Our starting design was a 76-residue helical minibinder set against 7,8-dihydroneopterin aldolase from an Armatimonadota bacterium. All the structures and effects on binding we will discuss are presumably reasonable computational guesses, and none was measured.

The target: MNTSIDCLQRIEGVVPIHTDRIIIKGMQFYGHHGCTPSERKLGQQIIVDVAMSLDLSRAGESDSLRHTVNYVSVYELVRESVTENQYRLIESLAARIADSILRNFKAVNSVDVEVRKVNPPVGGIVDWVAVQMTRKREDSI

The starting design: MSLAEELVELFKRDPKAFMREFHRLALEVADKVDASFIERFGKLQRKVYEYAKRRKDIEPYLPYVEENARALERLL

Here is the predicted structure of the unmutated complex.
């Protein structure tokens, strides 16, 4: 029995070979997130980028939607998160989006989310404020 | 020049600066705005964002920017 060698071979063989991603960039929504009542009442444009890491080789071979993540479904999940919730912090919004993607799309190994306020109501001159968040599926069984 | 005209000129010069100033002023009158204003404000943000990215063909944006600037001025 050579369990150690098998384990080492598997660790060495689990190098991310493809680093394949599905990217949805520049999703524009209107959301009522913010720390002040005035900001939440008025709302603002929120822009979301999502990049999902997964293995796309099977879908590329089969030409089957069952073997990939339907990015239309991801878009709708993001839209719901932004437009049907109200958070004080865009960090909370980004976390909800990332967690929801991992929960609803089991093929996704890792998700990167960026949430941008392109016209943030800060006291000075900035181009935008954003948070970027990465969530990885814990390697499981 | 009226405030509305100043805002339109700001948009022509710097659409991002326009959006920042418009947003700041809108926050000052947030207690006076209605759902119709909020809807137009959301559309304005989208249009200004699209124009700021391309910086081409300003003419279709000008009437909408002017309409919103006048609406804001009436609340101030």
């Amino acid at each position: 029995m050579n369990t150690s060698i098998d384990c080492l071979q598997r660790i060495e063989g689990v190098v991310p070979i493809h680093t394949d991603r599905i990217i949805i960039k520049g999703m524009q929504f209107y959301g009522h997130h913010g720390c002040t009542p005035s900001e939440r009442k008025l709302g603002q444009q929120i822009i979301v980028d999502v990049a999902m890491s997964l293995d796309l080789s099977r879908a590329g071979e089969s030409d089957s939607l069952r073997h990939t993540v339907n990015y239309v479904s991801v878009y709708e999940l993001v839209r719901e998160s932004v437009t049907e919730n109200q958070y004080r912090l865009i960090e909370s919004l980004a976390a909800r989006i990332a967690d929801s993607i991992l929960r609803n799309f089991k093929a996704v190994n890792s998700v990167d989310v960026e949430v941008r306020k392109v016209n943030p109501p800060v006291g000075g001159i900035v181009d935008w404020v954003a948070v970027q968040m990465t969530r990885k599926r814990e390697d499981s069984i | 020049m009226s405030l509305a005209e100043e805002l339109v000129e700001l948009f022509k010069r710097d659409p991002k600066a326009f959006m920042r100033e418009f947003h700041r002023l809108a926050l000052e009158v947030a207690d006076k705005v209605d759902a119709s204003f909020i809807e137009r404000f959301g559309k304005l943000q989208r249009k200004v964002y699209e124009y700021a990215k391309r910086r081409k063909d300003i003419e279709p944006y000008l009437p909408y920017v002017e309409e919103n600037a006048r609406a804001l001025e009436r609340l101030l």

The binder sat on its second and third helices. From the second, L27 and A30 lay against a target helix bearing S38, K41 and L42, while M19 and H23 reached the target loop around N119. From the third, I38 and F41 also met the target's L42, and Q45 and Y49 extended over neighboring strands. Substitutions always refer to the binder, and each mutant was built on and compared with the incumbent, the best design up to that point.

## E6Q/D31L/V33A

Predicted binding was improved. D31 had only grazed the target's K41, whereas L31 packed against P37 and S38 and hydrogen-bonded to K41 through its backbone. A33, in the loop after the second helix, also made a backbone bond to K41, while position 6 had no steady contact. Plausibly, leucine suited the nonpolar proline ring better than a charged aspartate had. All three substitutions were carried forward.

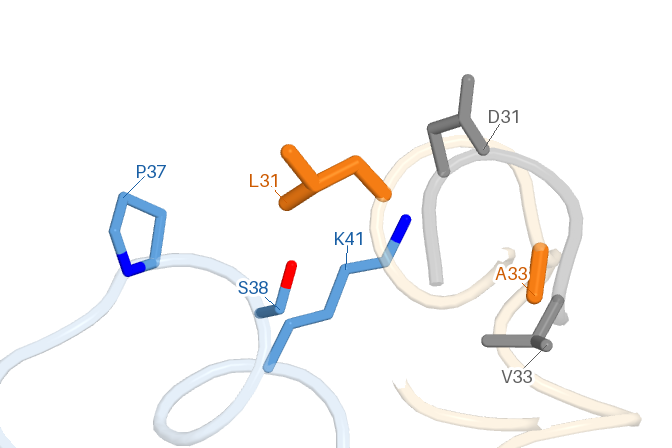
D31L and V33A beside the target's P37, S38 and K41, with old side chains gray, new ones orange and target residues blue. In every panel, a dashed line is a polar contact in that particular model; a bond that most other predictions lack is treated as absent in the text.

## L31D/A33V/I38V

This mutant was a far poorer predicted binder. Restoring aspartate gave up the packing on the target's P37 and S38, although V33 kept the backbone bond to K41. The shorter V38 still touched the target's L42 but no longer reached K41. Lost packing may explain the drop, but we cannot divide it among the substitutions.

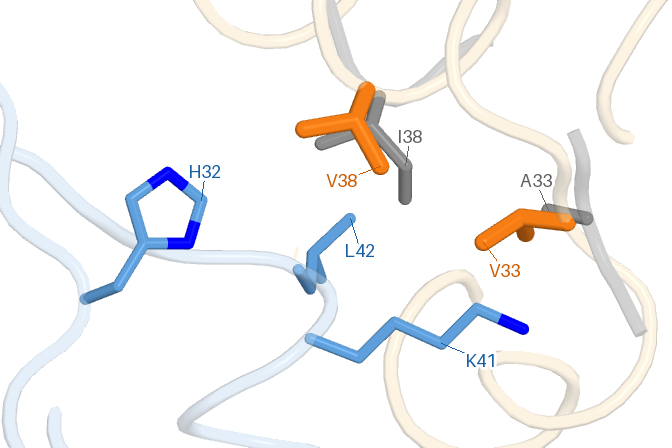
I38V and A33V with the target's H32, K41 and L42.

## L27N/A30E

The pair was predicted to destabilize the complex severely, and no reliable pose emerged. L27 had rested on the target's S38, L42 and P121, with A30 close against S38. Polar or charged groups would probably be costly to bury in that snug, partly hydrophobic patch.

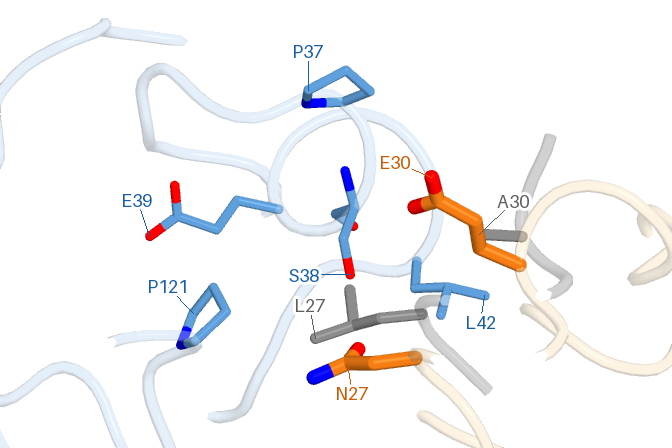
A30E and L27N near the target's P37, S38, E39, L42 and P121.

## L27M/F41L

Staying hydrophobic, this mutant still underperformed badly in silico. M27 kept the target's L42 and P121 but traded S38 for E39. F41 had spanned the target's Y30 and L42, whereas L41 scarcely brushed L42, and the binder's Y49 lost its hold on V118 and N119. Leucine may have been too small to replace the ring.

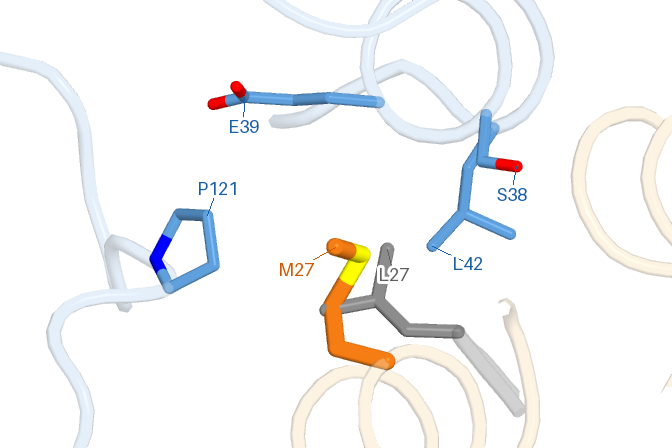
L27M among the target's S38, E39, L42 and P121.

## R20Q/L27H/F41Y

These were computed to be strongly unfavorable. Q20 exchanged a salt bridge with the target's D127 for a hydrogen bond to the V126 backbone. H27 kept leucine's contacts and hydrogen-bonded to the target's S38, but Y41 lost Y30, and the binder's L31 came off P37 and S38. The new hydrogen bonds apparently did not repay what was lost.

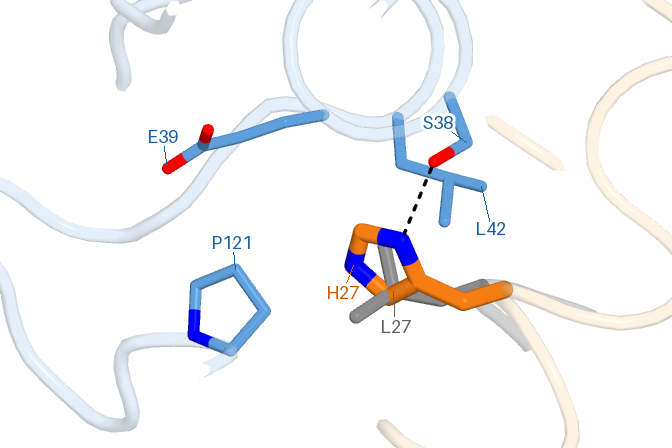
L27H with the target's S38, E39, L42 and P121.

## M19E/A26H/F41R

Predicted binding was sharply reduced, with no dependable placement of the binder. M19 had been marginal, but A26 and F41 had both lain against the target's L42. Histidine could have crowded that leucine, and arginine would have put a charge where an aromatic ring had covered it.

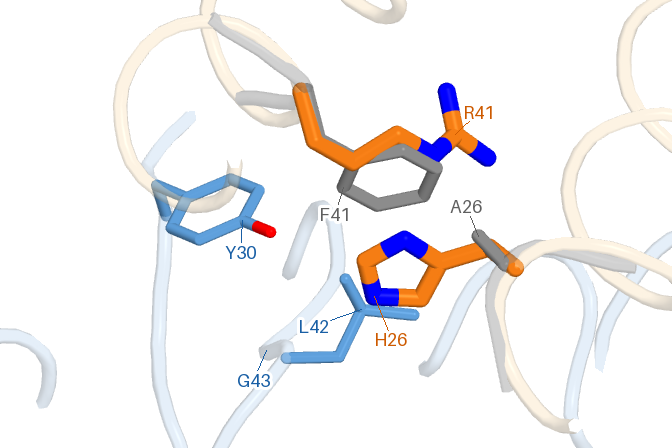
F41R and A26H laid onto the earlier pose, by the target's Y30, L42 and G43.

## A30L/F37I/G42S

This mutant underperformed in silico. L30 packed on the target's S38 and L42 but lost alanine's backbone bond to K41. I37 gave up a faint touch on L42, and the binder's S42 hydrogen-bonded to the target backbone at K41 and L42. The pose shifted, taking the binder's L27 off S38 and L31 off both P37 and S38. Extra bulk at 30 or 42 may have pushed the binder out of its seat.

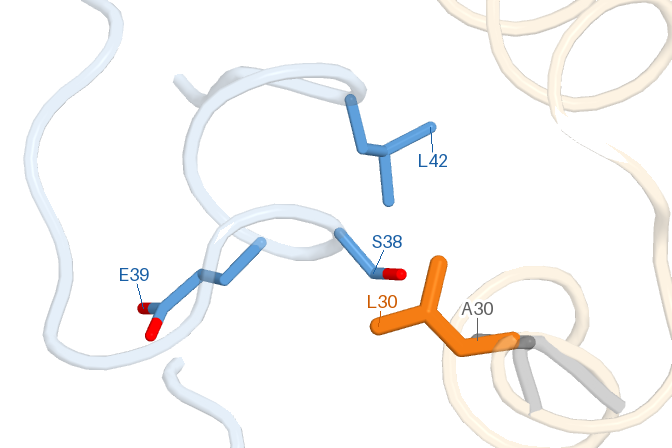
A30L with the target's S38, E39 and L42, the old binder laid onto the new pose.

## A30Q/L31I/F41N

The result was a much poorer predicted binder, whose pose could not be trusted. A30 and L31 had held the target's S38 and K41, and F41 had covered Y30 and L42. A longer polar residue, branching near the backbone and the loss of a ring could each have contributed.

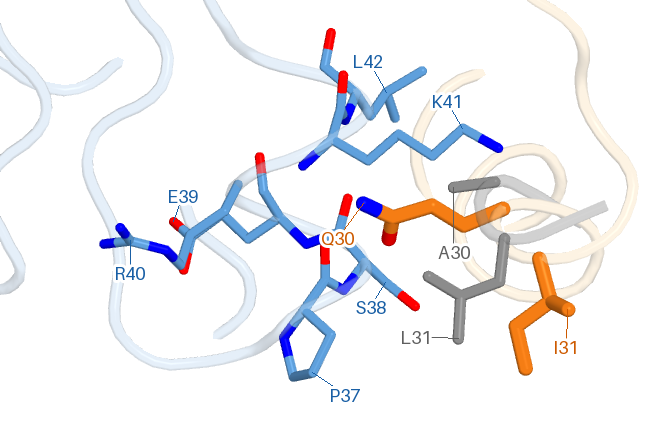
A30Q and L31I laid onto the earlier pose, along the target's P37, S38, E39, R40, K41 and L42.

## Q45T

This single substitution was predicted to stabilize the complex. The binder's glutamine had packed on the target's own Q45 and hydrogen-bonded to its backbone. Threonine gave that up and packed on the target's Y30, while the binder's R20 and H23 gained contacts with N119 and Q44, respectively. A compact side chain against the tyrosine ring seemed to be worth more than the hydrogen bond, and this became the incumbent.

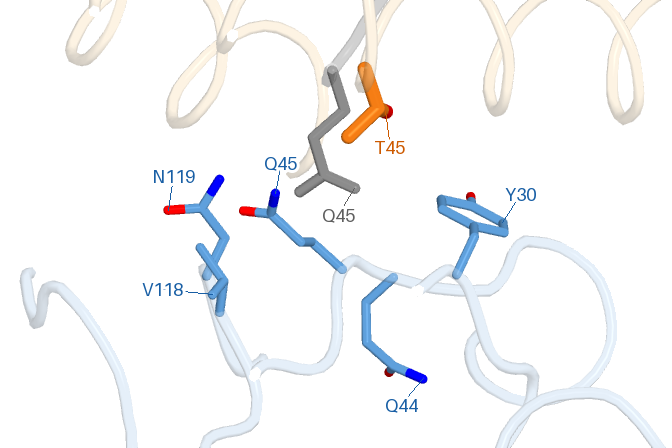
Q45T with the target's Y30, Q44, Q45, V118 and N119.

## H23N/L27F

Together these were computed to be highly unfavorable, leaving the binding mode uncertain. H23 had hydrogen-bonded to the target's G43 backbone and packed on Q44 and N119. Asparagine may have lacked the reach for that, and phenylalanine may have overfilled leucine's place between the target's L42 and P121.

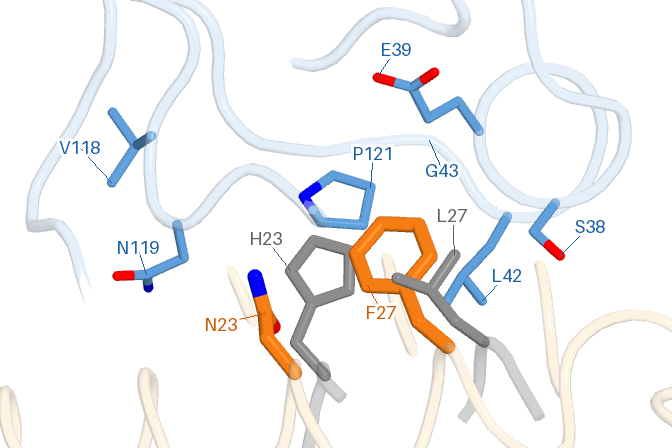
L27F and H23N near the target's S38, E39, L42, G43, V118, N119 and P121.

## A33V

On its own, this reversion greatly reduced predicted binding, and no convincing pose remained. A33 had bonded to the target's K41 through its backbone, so a branched side chain might have hindered the loop's approach. Yet valine had made that same bond in an earlier mutant, and the contacts do not fully explain so large an effect.

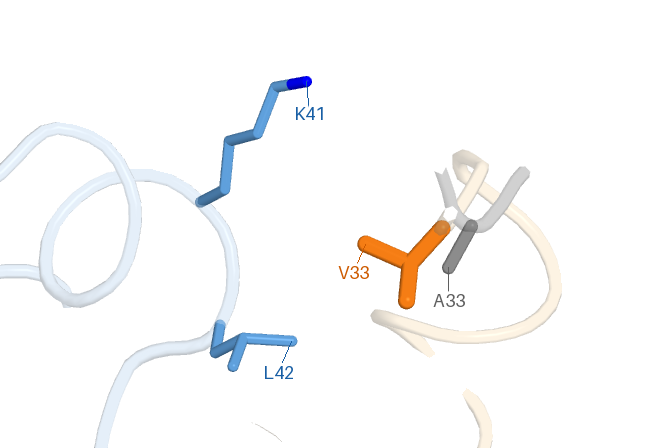
A33V next to the target's K41 and L42.

## R20I/H23K/G42W

The mutant fell far below the incumbent in silico and had no credible pose. R20 had lain along the target's N119 and I125, H23 had bonded to the G43 backbone, and G42 had just skimmed Y30. Isoleucine would offer less reach, lysine no ring, and tryptophan great bulk where there had been no side chain.

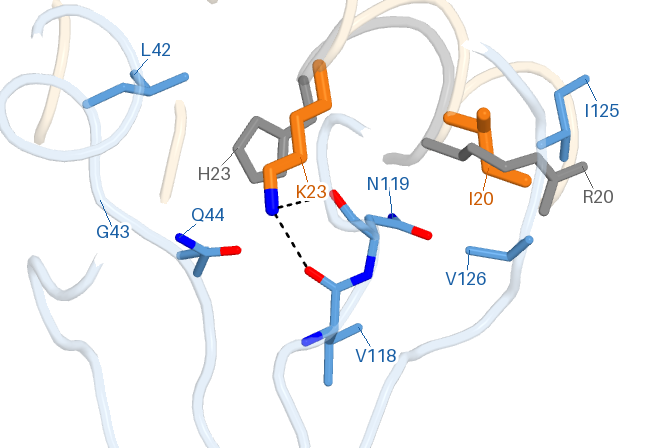
H23K and R20I with the target's L42, G43, Q44, V118, N119, I125 and V126.

## G42W/Y49S

These substitutions were predicted to destabilize the complex greatly, and the binder could not be placed with confidence. Y49 had packed on the target's Q45 and hydrogen-bonded to N119, a span serine was unlikely to cover. Tryptophan may also have collided with the target near Y30, though it was never tested alone.

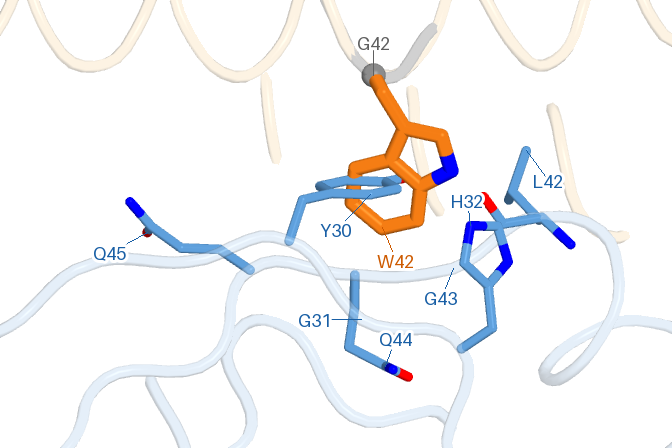
G42W laid onto the earlier pose, beside the target's Y30, G31, H32, L42, G43, Q44 and Q45.

## L31T

Threonine made a poorer predicted binder. It kept the contact with the target's S38 and the backbone bond to K41, but lost P37. With nothing else substituted, this suggested that leucine's hydrophobic reach to the proline mattered.

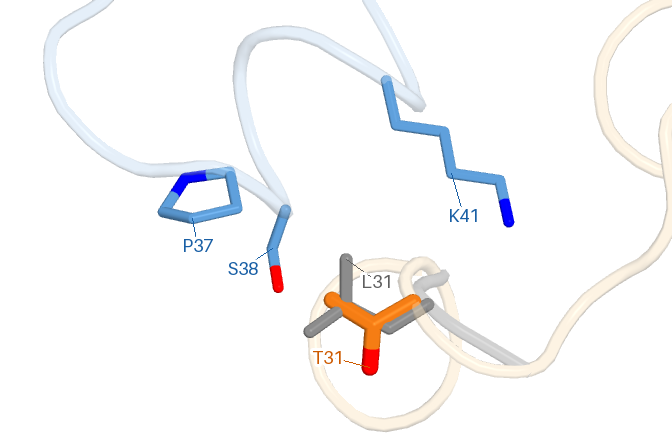
L31T against the target's P37, S38 and K41.

## A17G/R46M

This mutant outperformed the incumbent in silico. R46 had made no steady contact, whereas M46 lay across the target's Q28, F29, Y30 and Q45, and the binder's H23 gained packing on L42. Position 17 had no lasting contact in either form. A flexible, nonpolar chain settling on the strands is the likelier explanation, although it was not isolated. Both substitutions were kept.

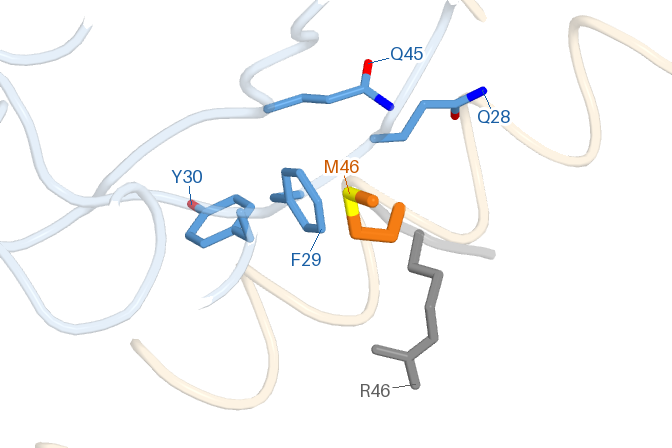
R46M over the target's Q28, F29, Y30 and Q45.

## I38V/E39K/M46L

Predicted binding dropped steeply. L46 no longer reached the target's Q28, and V38 lost L42 while picking up H32. The binder's H23 also left L42, and L31 left S38. Position 39 made no steady contact with either charge. Thinner packing probably outweighed a regained salt bridge from the binder's R20 to D127.

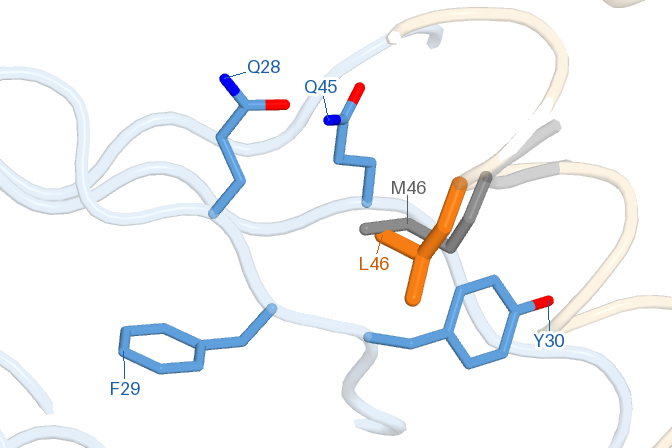
M46L with the target's Q28, F29, Y30 and Q45.

## M19L/I38V/M46L

This combination was computed to be unfavorable. Position 19 remained peripheral, and V38 this time retained the target's K41 and L42, but L46 held only Q45. New contacts with the target's Q28 from the binder's Y49 and E50 apparently did not compensate. Branched leucine seemed to cover the strands less well than methionine, though I38V accompanied it both times.

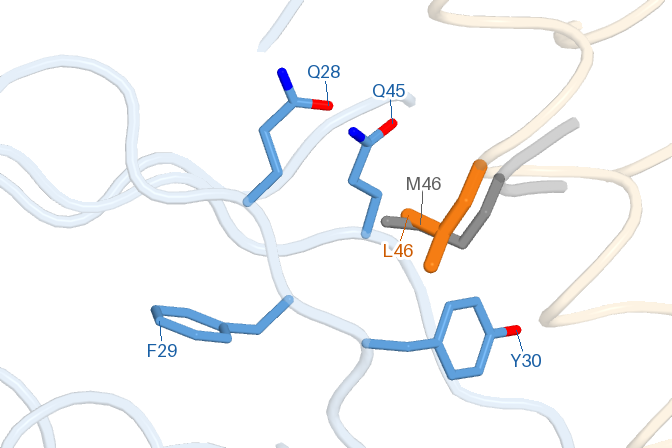
M46L by the target's Q28, F29, Y30 and Q45.

## What this target wants

The best design overall carried E6Q/A17G/D31L/V33A/Q45T/R46M. It was a far better predicted binder than the start, with a confidently modelled interface.

Its sequence: MSLAEQLVELFKRDPKGFMREFHRLALEVALKADASFIERFGKLTMKVYEYAKRRKDIEPYLPYVEENARALERLL

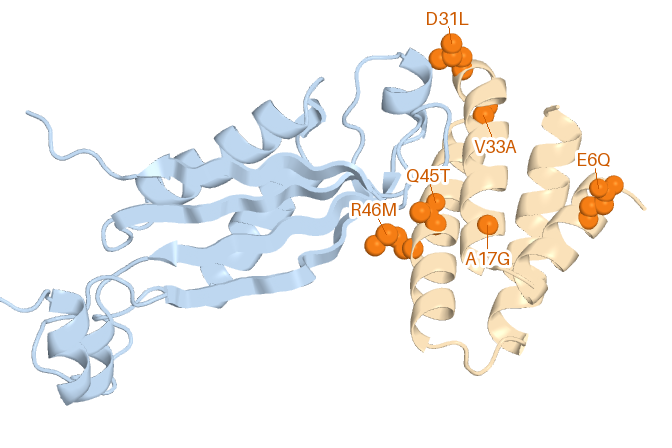
The final complex, with the target pale blue, the binder pale orange and side chains that differ from the start as orange spheres.

The predictions favored close, mostly nonpolar packing on two target patches. Around the target's P37, S38, K41 and L42, they favored leucines at binder positions 27 and 31, isoleucine at 38, and small alanines at 26, 30 and 33, with the backbone at 30, 31 and 33 bonding to K41. Around the target's Y30 and the adjoining strands, they favored phenylalanine at 41, compact threonine at 45, flexible methionine at 46 and tyrosine at 49, leaving glycine at 42. The binder's H23 bonded to the target's G43 backbone, and R20 reached I125.

The predictions argued against bulk at the small positions, polar or charged replacements around the target's L42, and shorter side chains that surrendered packing, even when new hydrogen bonds appeared. Single substitutions supported the choices at 31, 33 and 45, while the rest remain inferences from contacts and combined changes.